# Reading a helical minibinder's interface with a DUF2892 protein

The starting design was a 63-residue minibinder with two helices, both laid against a largely helical DUF2892 domain-containing protein from an Elusimicrobiota bacterium.

Target sequence: MLNRPATRIEDNTDQSINKRIREQAQERVARLATAPDEDVRRRMLELEYEWDVERAVEANMSLAVVATLLLGRFLDRRFYALTGVVGGFLLNHAARGWCPPLPALRRRGFRTAREIDEEHRALETALRSRSAAKDAAKQEEKKKRAAPDMAEREYIPYTD

Starting binder: MDPLTLFNIIIIALLIYIVRRNGDRMSPEARRVLERVIEFQLEFLRILEEQEERERRYERRRR

This is the structural model for those sequences.
Amino acid sequence: MLNRPATRIEDNTDQSINKRIREQAQERVARLATAPDEDVRRRMLELEYEWDVERAVEANMSLAVVATLLLGRFLDRRFYALTGVVGGFLLNHAARGWCPPLPALRRRGFRTAREIDEEHRALETALRSRSAAKDAAKQEEKKKRAAPDMAEREYIPYTD
Amino acid sequence: MDPLTLFNIIIIALLIYIVRRNGDRMSPEARRVLERVIEFQLEFLRILEEQEERERRYERRRR
Repeated sequence: MLNRPATRIEDNTDQSINKRIREQAQERVARLATAPDEDVRRRMLELEYEWDVERAVEANMSLAVVATLLLGRFLDRRFYALTGVVGGFLLNHAARGWCPPLPALRRRGFRTAREIDEEHRALETALRSRSAAKDAAKQEEKKKRAAPDMAEREYIPYTD
Repeated sequence: MDPLTLFNIIIIALLIYIVRRNGDRMSPEARRVLERVIEFQLEFLRILEEQEERERRYERRRR
């Protein structure tokens, strides 16, 4: 009955929007591949503070419940019916991963925590790869300074 | 304007209307709650706009 927890937002999003979100993230990672390490770290920090779509939905729907309650109390009792509808959609979001603000937020590019983490991990891997490449270059340079070249190797009997 | 932003703006406008129409007749506690909810909804919209602007600005950097 319930959607798979890890993909329930993506399962309730148009595949073209899911594809666009993924392609934009891949493009950002690729563009940052030639950027200074500081720009990559700054992007990783920005991702850590990014609101995922589930958090945004929960905040908006919770505020809507409270606001419609107040409208029902102080403006018109019919707003209590709207409170019930909003609460029902919030429950549906928790159970199945869909609610009315979800399509709008997904179209605006808001991502799940998993999608955000995928970009963060890709950037982290890129930084590790750069660090490993720098360490490998340092090791190669040390070997060149410590060892004679091929011509000097002919003059070093222990290598033969 | 997308439907999400429009819905939130309408709700905020209605809450402000209640405070203005009934401000003198409601208890100070009720007025405080209404004002706090308006503040939270405005802050929520600001957070979403700031995040969306950050992403747009980042994409424009390549140009």

No binding measurements enter this account: every structure and every outcome was computed.

The binder's L14, L15, Y17 and I18 in the first helix, M26 in the connecting loop, and A30, V33, L34 and V37 in the second helix covered a greasy stretch of the target that included L70, L71, F74, L75 and F79. Further along, the binder's F44 nestled among the target's W51, A56, A59, N60 and L63. Toward the ends of the chain the interface turned polar, with binder acids pairing with the target's R28, R43 and R108.

Each mutant was made from the best design so far, the incumbent, and compared with it.

## Y58I

Predicted binding deteriorated after Y58I. Near the end of the binder's second helix, tyrosine had rested against the target's R28 and L32, whereas isoleucine touched Q24 instead. Further up the helix, the binder's Q51 lost its hydrogen bond to the backbone of the target's W51. An aromatic ring offers arginine a broad face to lie against, which a short branched side chain probably could not replace.

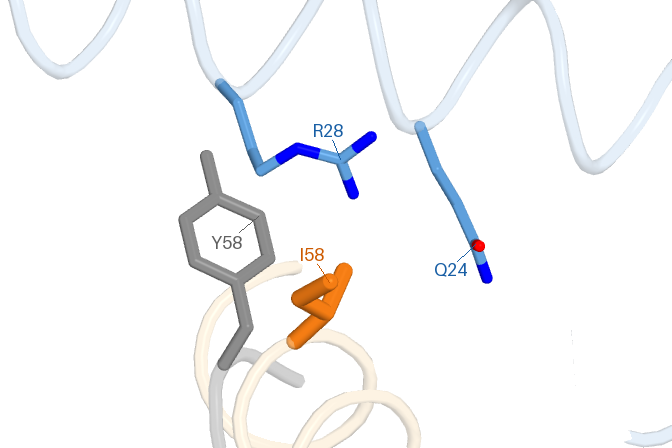
Y58I with the target's Q24 and R28, the old binder laid onto the new pose; in all close-ups the old side chain is gray, the new one orange and the target's residues blue. These views use one predicted model apiece and draw its polar contacts as dashes; the text counts only contacts that most of the models share.

## R61E

The binder with R61E was expected to bind less avidly than the incumbent. The arginine, in the binder's C-terminal tail, had no steady partner, and glutamate only grazed the target's R31. An acid near an arginine looks attractive, but no salt bridge formed. The binder's Q51 also lost its contacts with the target's E50 and W51, though nothing local explains why.

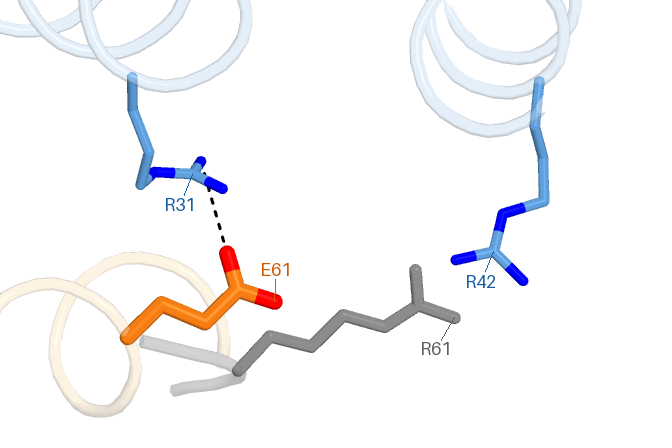
R61E with the target's R31 and R42.

## A30N

The A30N mutant's computed affinity was lower than the incumbent's. Alanine, early in the binder's second helix, had sat against the target's F74, and asparagine kept that contact. The cost may have come from placing a polar amide against a hydrophobic ring, or from asparagine's weaker preference for helices.

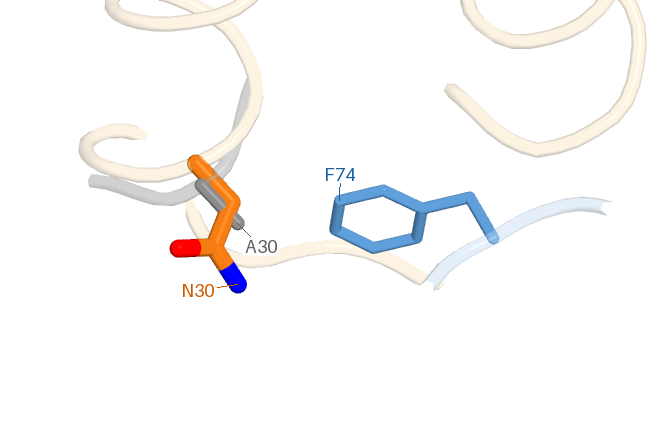
A30N with the target's F74.

## V37A

With V37A, the modelled hold on the target became looser. From the middle of the binder's second helix, valine had reached the target's V66, A67 and L70; alanine merely brushed L70. The binder's M26 also came away from the target's F74. Removing two methyl groups likely left this hydrophobic spot underfilled.

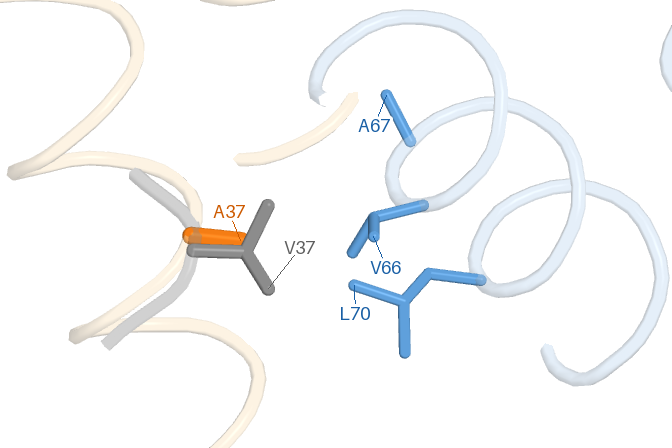
V37A with the target's V66, A67 and L70.

## R61D

Grafting R61D onto the incumbent loosened its predicted grip. Like glutamate before it, aspartate made only glancing contact with the target's R31, where the original tail arginine had held nothing steadily. Elsewhere, the binder's V37 left the target's V66, and its F44 left L63. Both acids therefore fared worse here, for reasons their own contacts do not reveal.

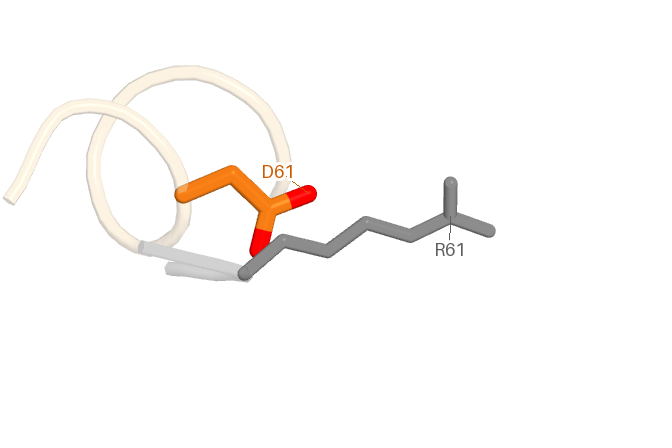
R61D, with the old binder laid onto the new pose and no target residue near enough to draw.

## E52D

E52D came out as affinity-reducing in the prediction. Glutamate, on the binder's second helix, had both lain against the target's R108 and formed a salt bridge with it. Aspartate, one carbon shorter, kept the bridge but lost the packing, and the binder's F44 slipped off the target's W51 and L63. This suggests that reach mattered as well as charge.

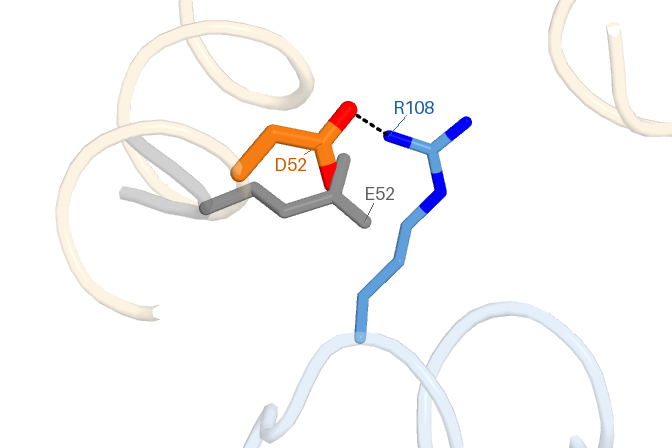
E52D with the target's R108, the old binder laid onto the new pose.

## L15V

Predicted binding deteriorated sharply after L15V. Leucine, in the binder's first helix, had leaned on the target's L71. The mutant could not be placed on the target with confidence, so there are no reliable new contacts to compare. Valine is shorter and branches right beside the backbone, and it may simply have failed to span the gap.

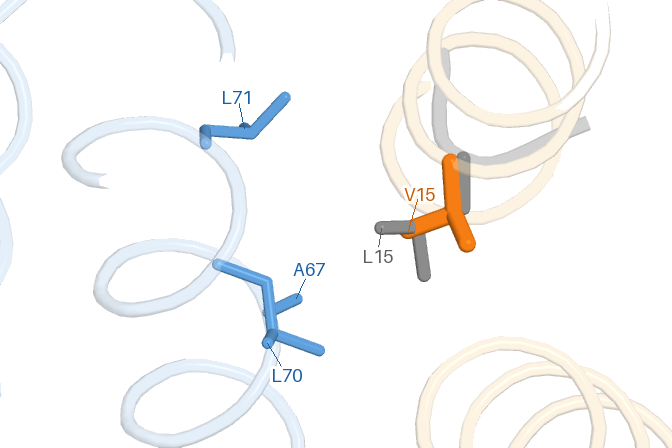
L15V with the target's A67, L70 and L71.

## L14I

The L14I mutant was expected to bind far less avidly than the incumbent. This neighbouring leucine on the binder's first helix had touched the target's L71 and F79, and replacing it again left the binding arrangement uncertain. Isoleucine has the same atoms as leucine but branches earlier, so shape or helix preference is a likelier cause than any loss of greasiness.

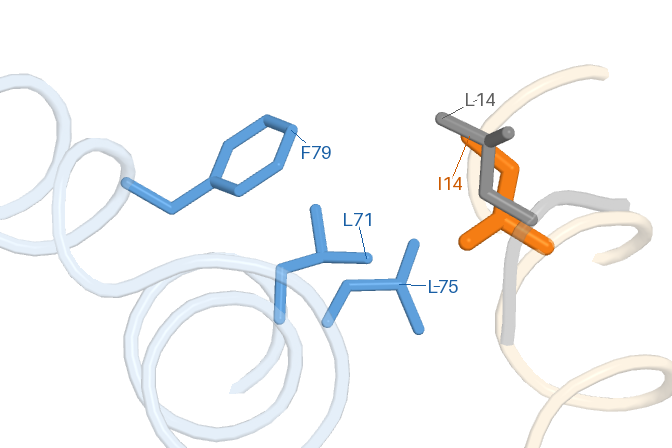
L14I with the target's L71, L75 and F79.

## Y58R

The computed affinity of Y58R was far below the incumbent's. The binder's new arginine gave up tyrosine's contacts with the target's R28 and L32, touched Q24, and brought a positive charge close to the target's R28 and R43. Far away, the binder's L15 moved off the target's L71 toward A67 and L70. Both replacements at position 58 had lost the ring, and added repulsion plausibly made this one the more costly.

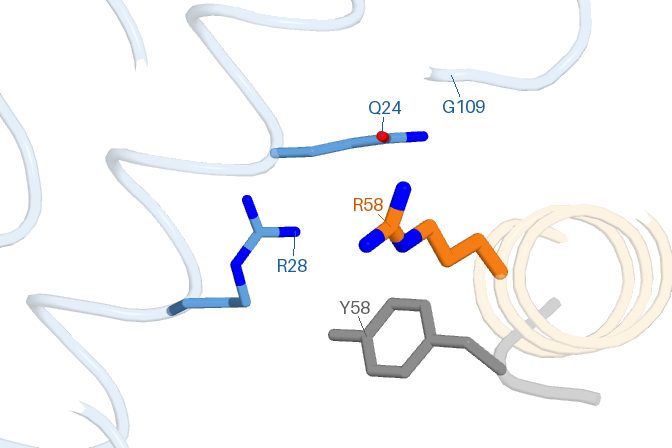
Y58R with the target's Q24, R28 and G109, the old binder laid onto the new pose.

## E52G

Under E52G, the modelled hold on the target slackened. Glycine scarcely reached the target's R108, losing both the salt bridge and the packing that the binder's glutamate had supplied. It also tends to destabilize helices. Together with E52D, this points to a preference for an acid long enough to lie alongside the arginine.

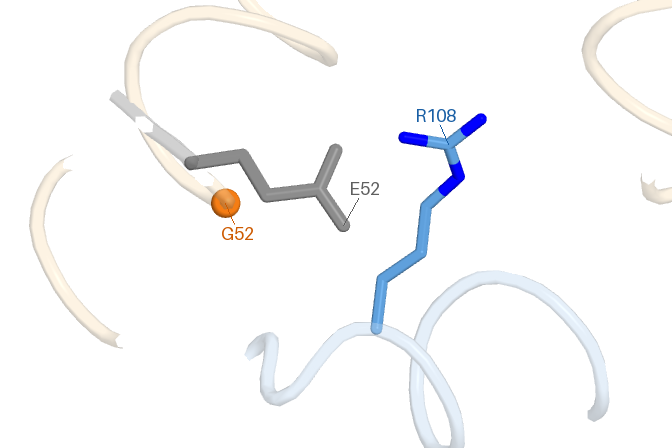
E52G with the target's R108.

## L34I

Introducing L34I improved the predicted grip, and this mutant became the incumbent. On the binder's second helix, isoleucine met the same target residues as leucine had, L70 and F74, while the binder's V37 lost touch with the target's V66. These contacts do not explain the gain, although a subtly better fit is possible. The same swap had been very costly at position 14, so its effect depended on the setting.

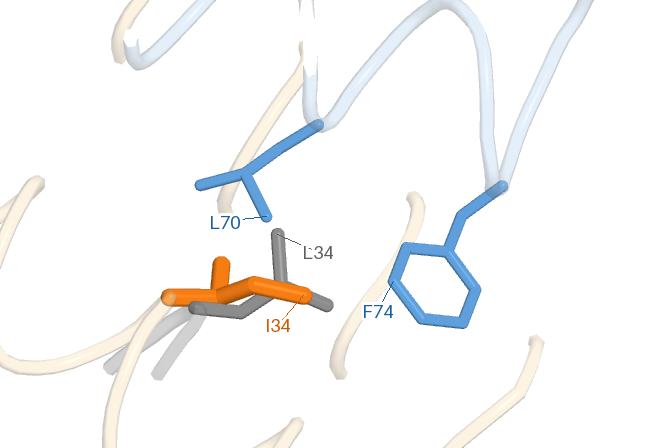
L34I with the target's L70 and F74.

## L48I

L48I was roughly affinity-neutral in the prediction and was not carried forward. Leucine, later in the binder's second helix, had rested on the target's F110. Isoleucine kept that contact and also reached R108, while the binder's F44 lost the target's L63. Either hydrophobic shape seemed to serve here, and a new neighbour did not amount to a better design.

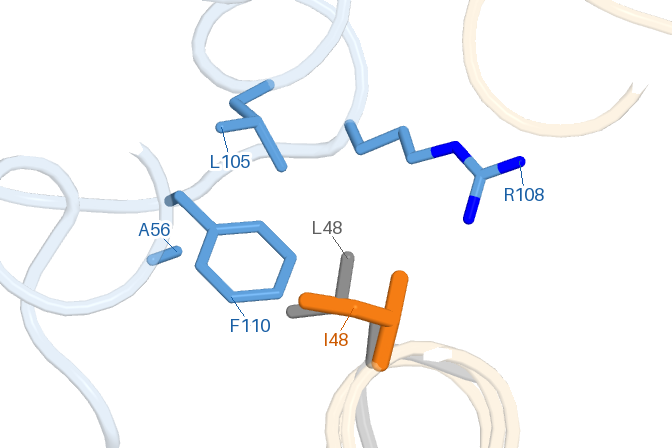
L48I with the target's A56, L105, R108 and F110.

## L4V

Predicted binding improved after L4V, which joined L34I in the incumbent. At the start of the binder's first helix, valine retained leucine's contacts with the target's P101 and L105. The additions came around it: the binder's D2 now lay against the target's R108, its P3 against A104, and its E52 against F110. The smaller side chain may have let this end of the binder settle closer.

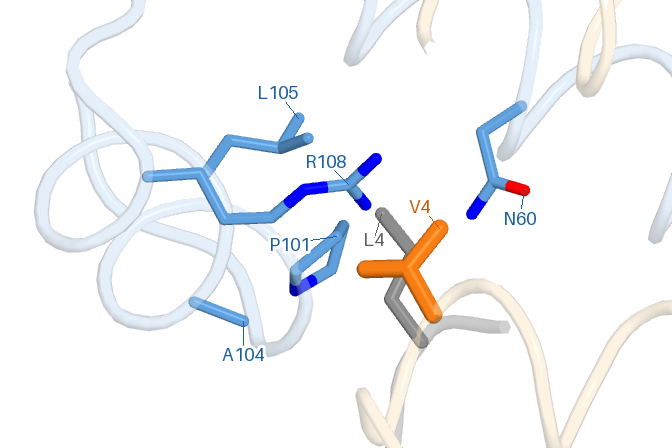
L4V with the target's N60, P101, A104, L105 and R108.

## R21M

The binder with R21M was expected to bind about as avidly as the incumbent, and the change was not kept. Arginine, late in the binder's first helix, had only skimmed the target's F74 and L75. Methionine might seem a better match for them, but it found no lasting contact. Although the binder's I11 picked up the target's L71, position 21 itself appeared too peripheral to matter much.

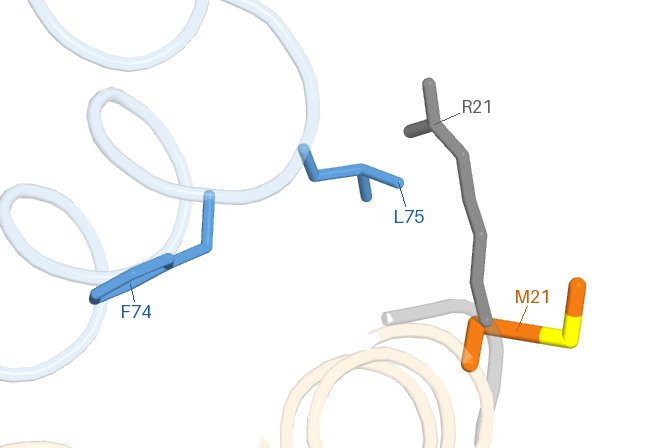
R21M with the target's F74 and L75.

## R54H

For R54H, computed affinity fell far below the incumbent's. Arginine, late in the binder's second helix, had lain against the target's E46, whereas histidine lost that contact and just brushed R43. The binder's N-terminus also rearranged, with P3 leaving the target's A104 and V4 leaving L105. New hydrogen bonds to the target's R108 did not compensate. A long, positive side chain probably suited the acidic E46 better than a short, mostly neutral ring, though no salt bridge had been seen there.

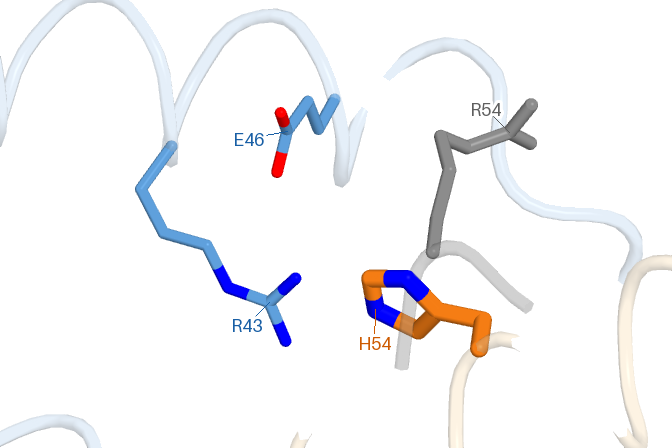
R54H with the target's R43 and E46.

## V37K

V37K made the modelled hold looser. The binder's valine had sat against the target's A67 and L70. Lysine instead lay along the target's S62 and L63, hydrogen-bonding to S62 and the backbone of A59. The whole pose shifted, pulling the binder's V4 off the target's P101 and its F7 off A64. As with alanine, the position seemed to miss valine's compact hydrophobic bulk, and new polar bonds did not make up for it.

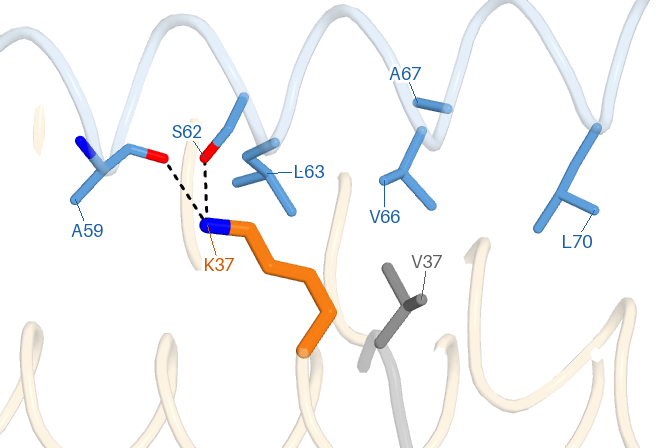
V37K with the target's A59, S62, L63, V66, A67 and L70.

## R60K

Adding R60K left the predicted grip essentially unchanged, so the incumbent stayed. The arginine in the binder's tail had no consistent partner, and lysine made only passing contact with the target's R31. Exchanging one flexible, positive side chain for another at the fringe apparently altered little.

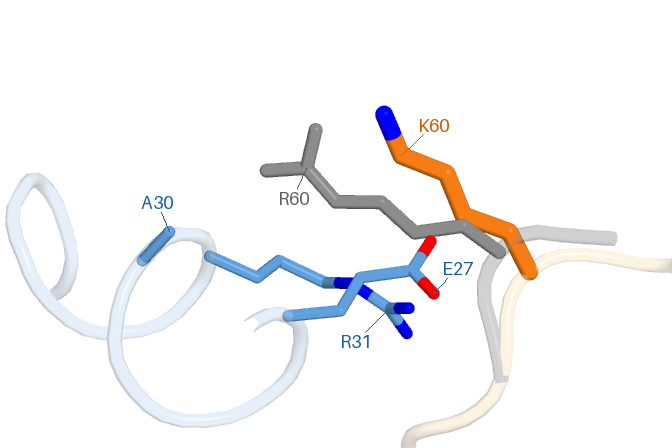
R60K with the target's E27, A30 and R31.

## The resulting design

The best design overall carried L4V/L34I. It was predicted to bind far better than the starting design, with a confidently modelled interface.

Final binder: MDPVTLFNIIIIALLIYIVRRNGDRMSPEARRVIERVIEFQLEFLRILEEQEERERRYERRRR

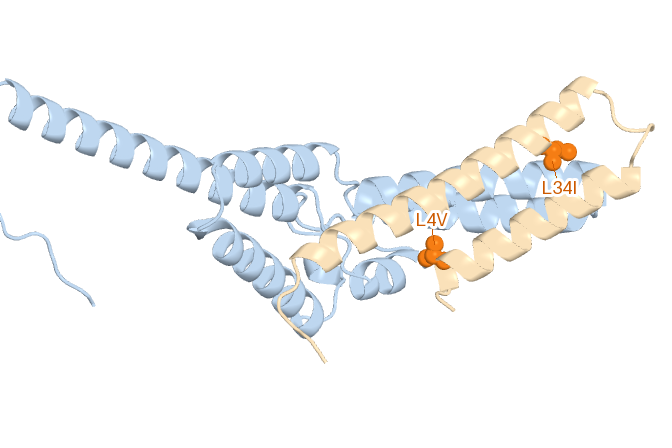
The whole final complex, with the target pale blue, the binder pale orange and the side chains that differ from the start as orange spheres.

## What this target wants from a binder

The predictions favor closely fitted hydrophobic side chains over the target's stretch from A67 to F79. On the binder, that means leucine at 14 and 15, alanine at 30, isoleucine at 34 and valine at 37. They also favor valine over leucine at binder position 4, against the target's P101 and L105, while either leucine or isoleucine serves at 48, against F110.

In the polar region, the models prefer glutamate at binder position 52 beside the target's R108, arginine at 54 beside E46, and tyrosine at 58, which in the final design lay against R28 and R43 and hydrogen-bonded to E46 and R31. The binder's N8, I18, F44, Q51 and E55 also carried the modelled interface, but were never varied.

The predictions argue against branching next to the backbone at binder positions 14 and 15, an amide at 30, a smaller or charged residue at 37, and shortening the side chains at 52 and 54. They also disfavor replacing the ring at 58, especially with a positive charge, and putting an acid at 61. The changes tried at 21 and 60, on the edge of the interface, made little predicted difference.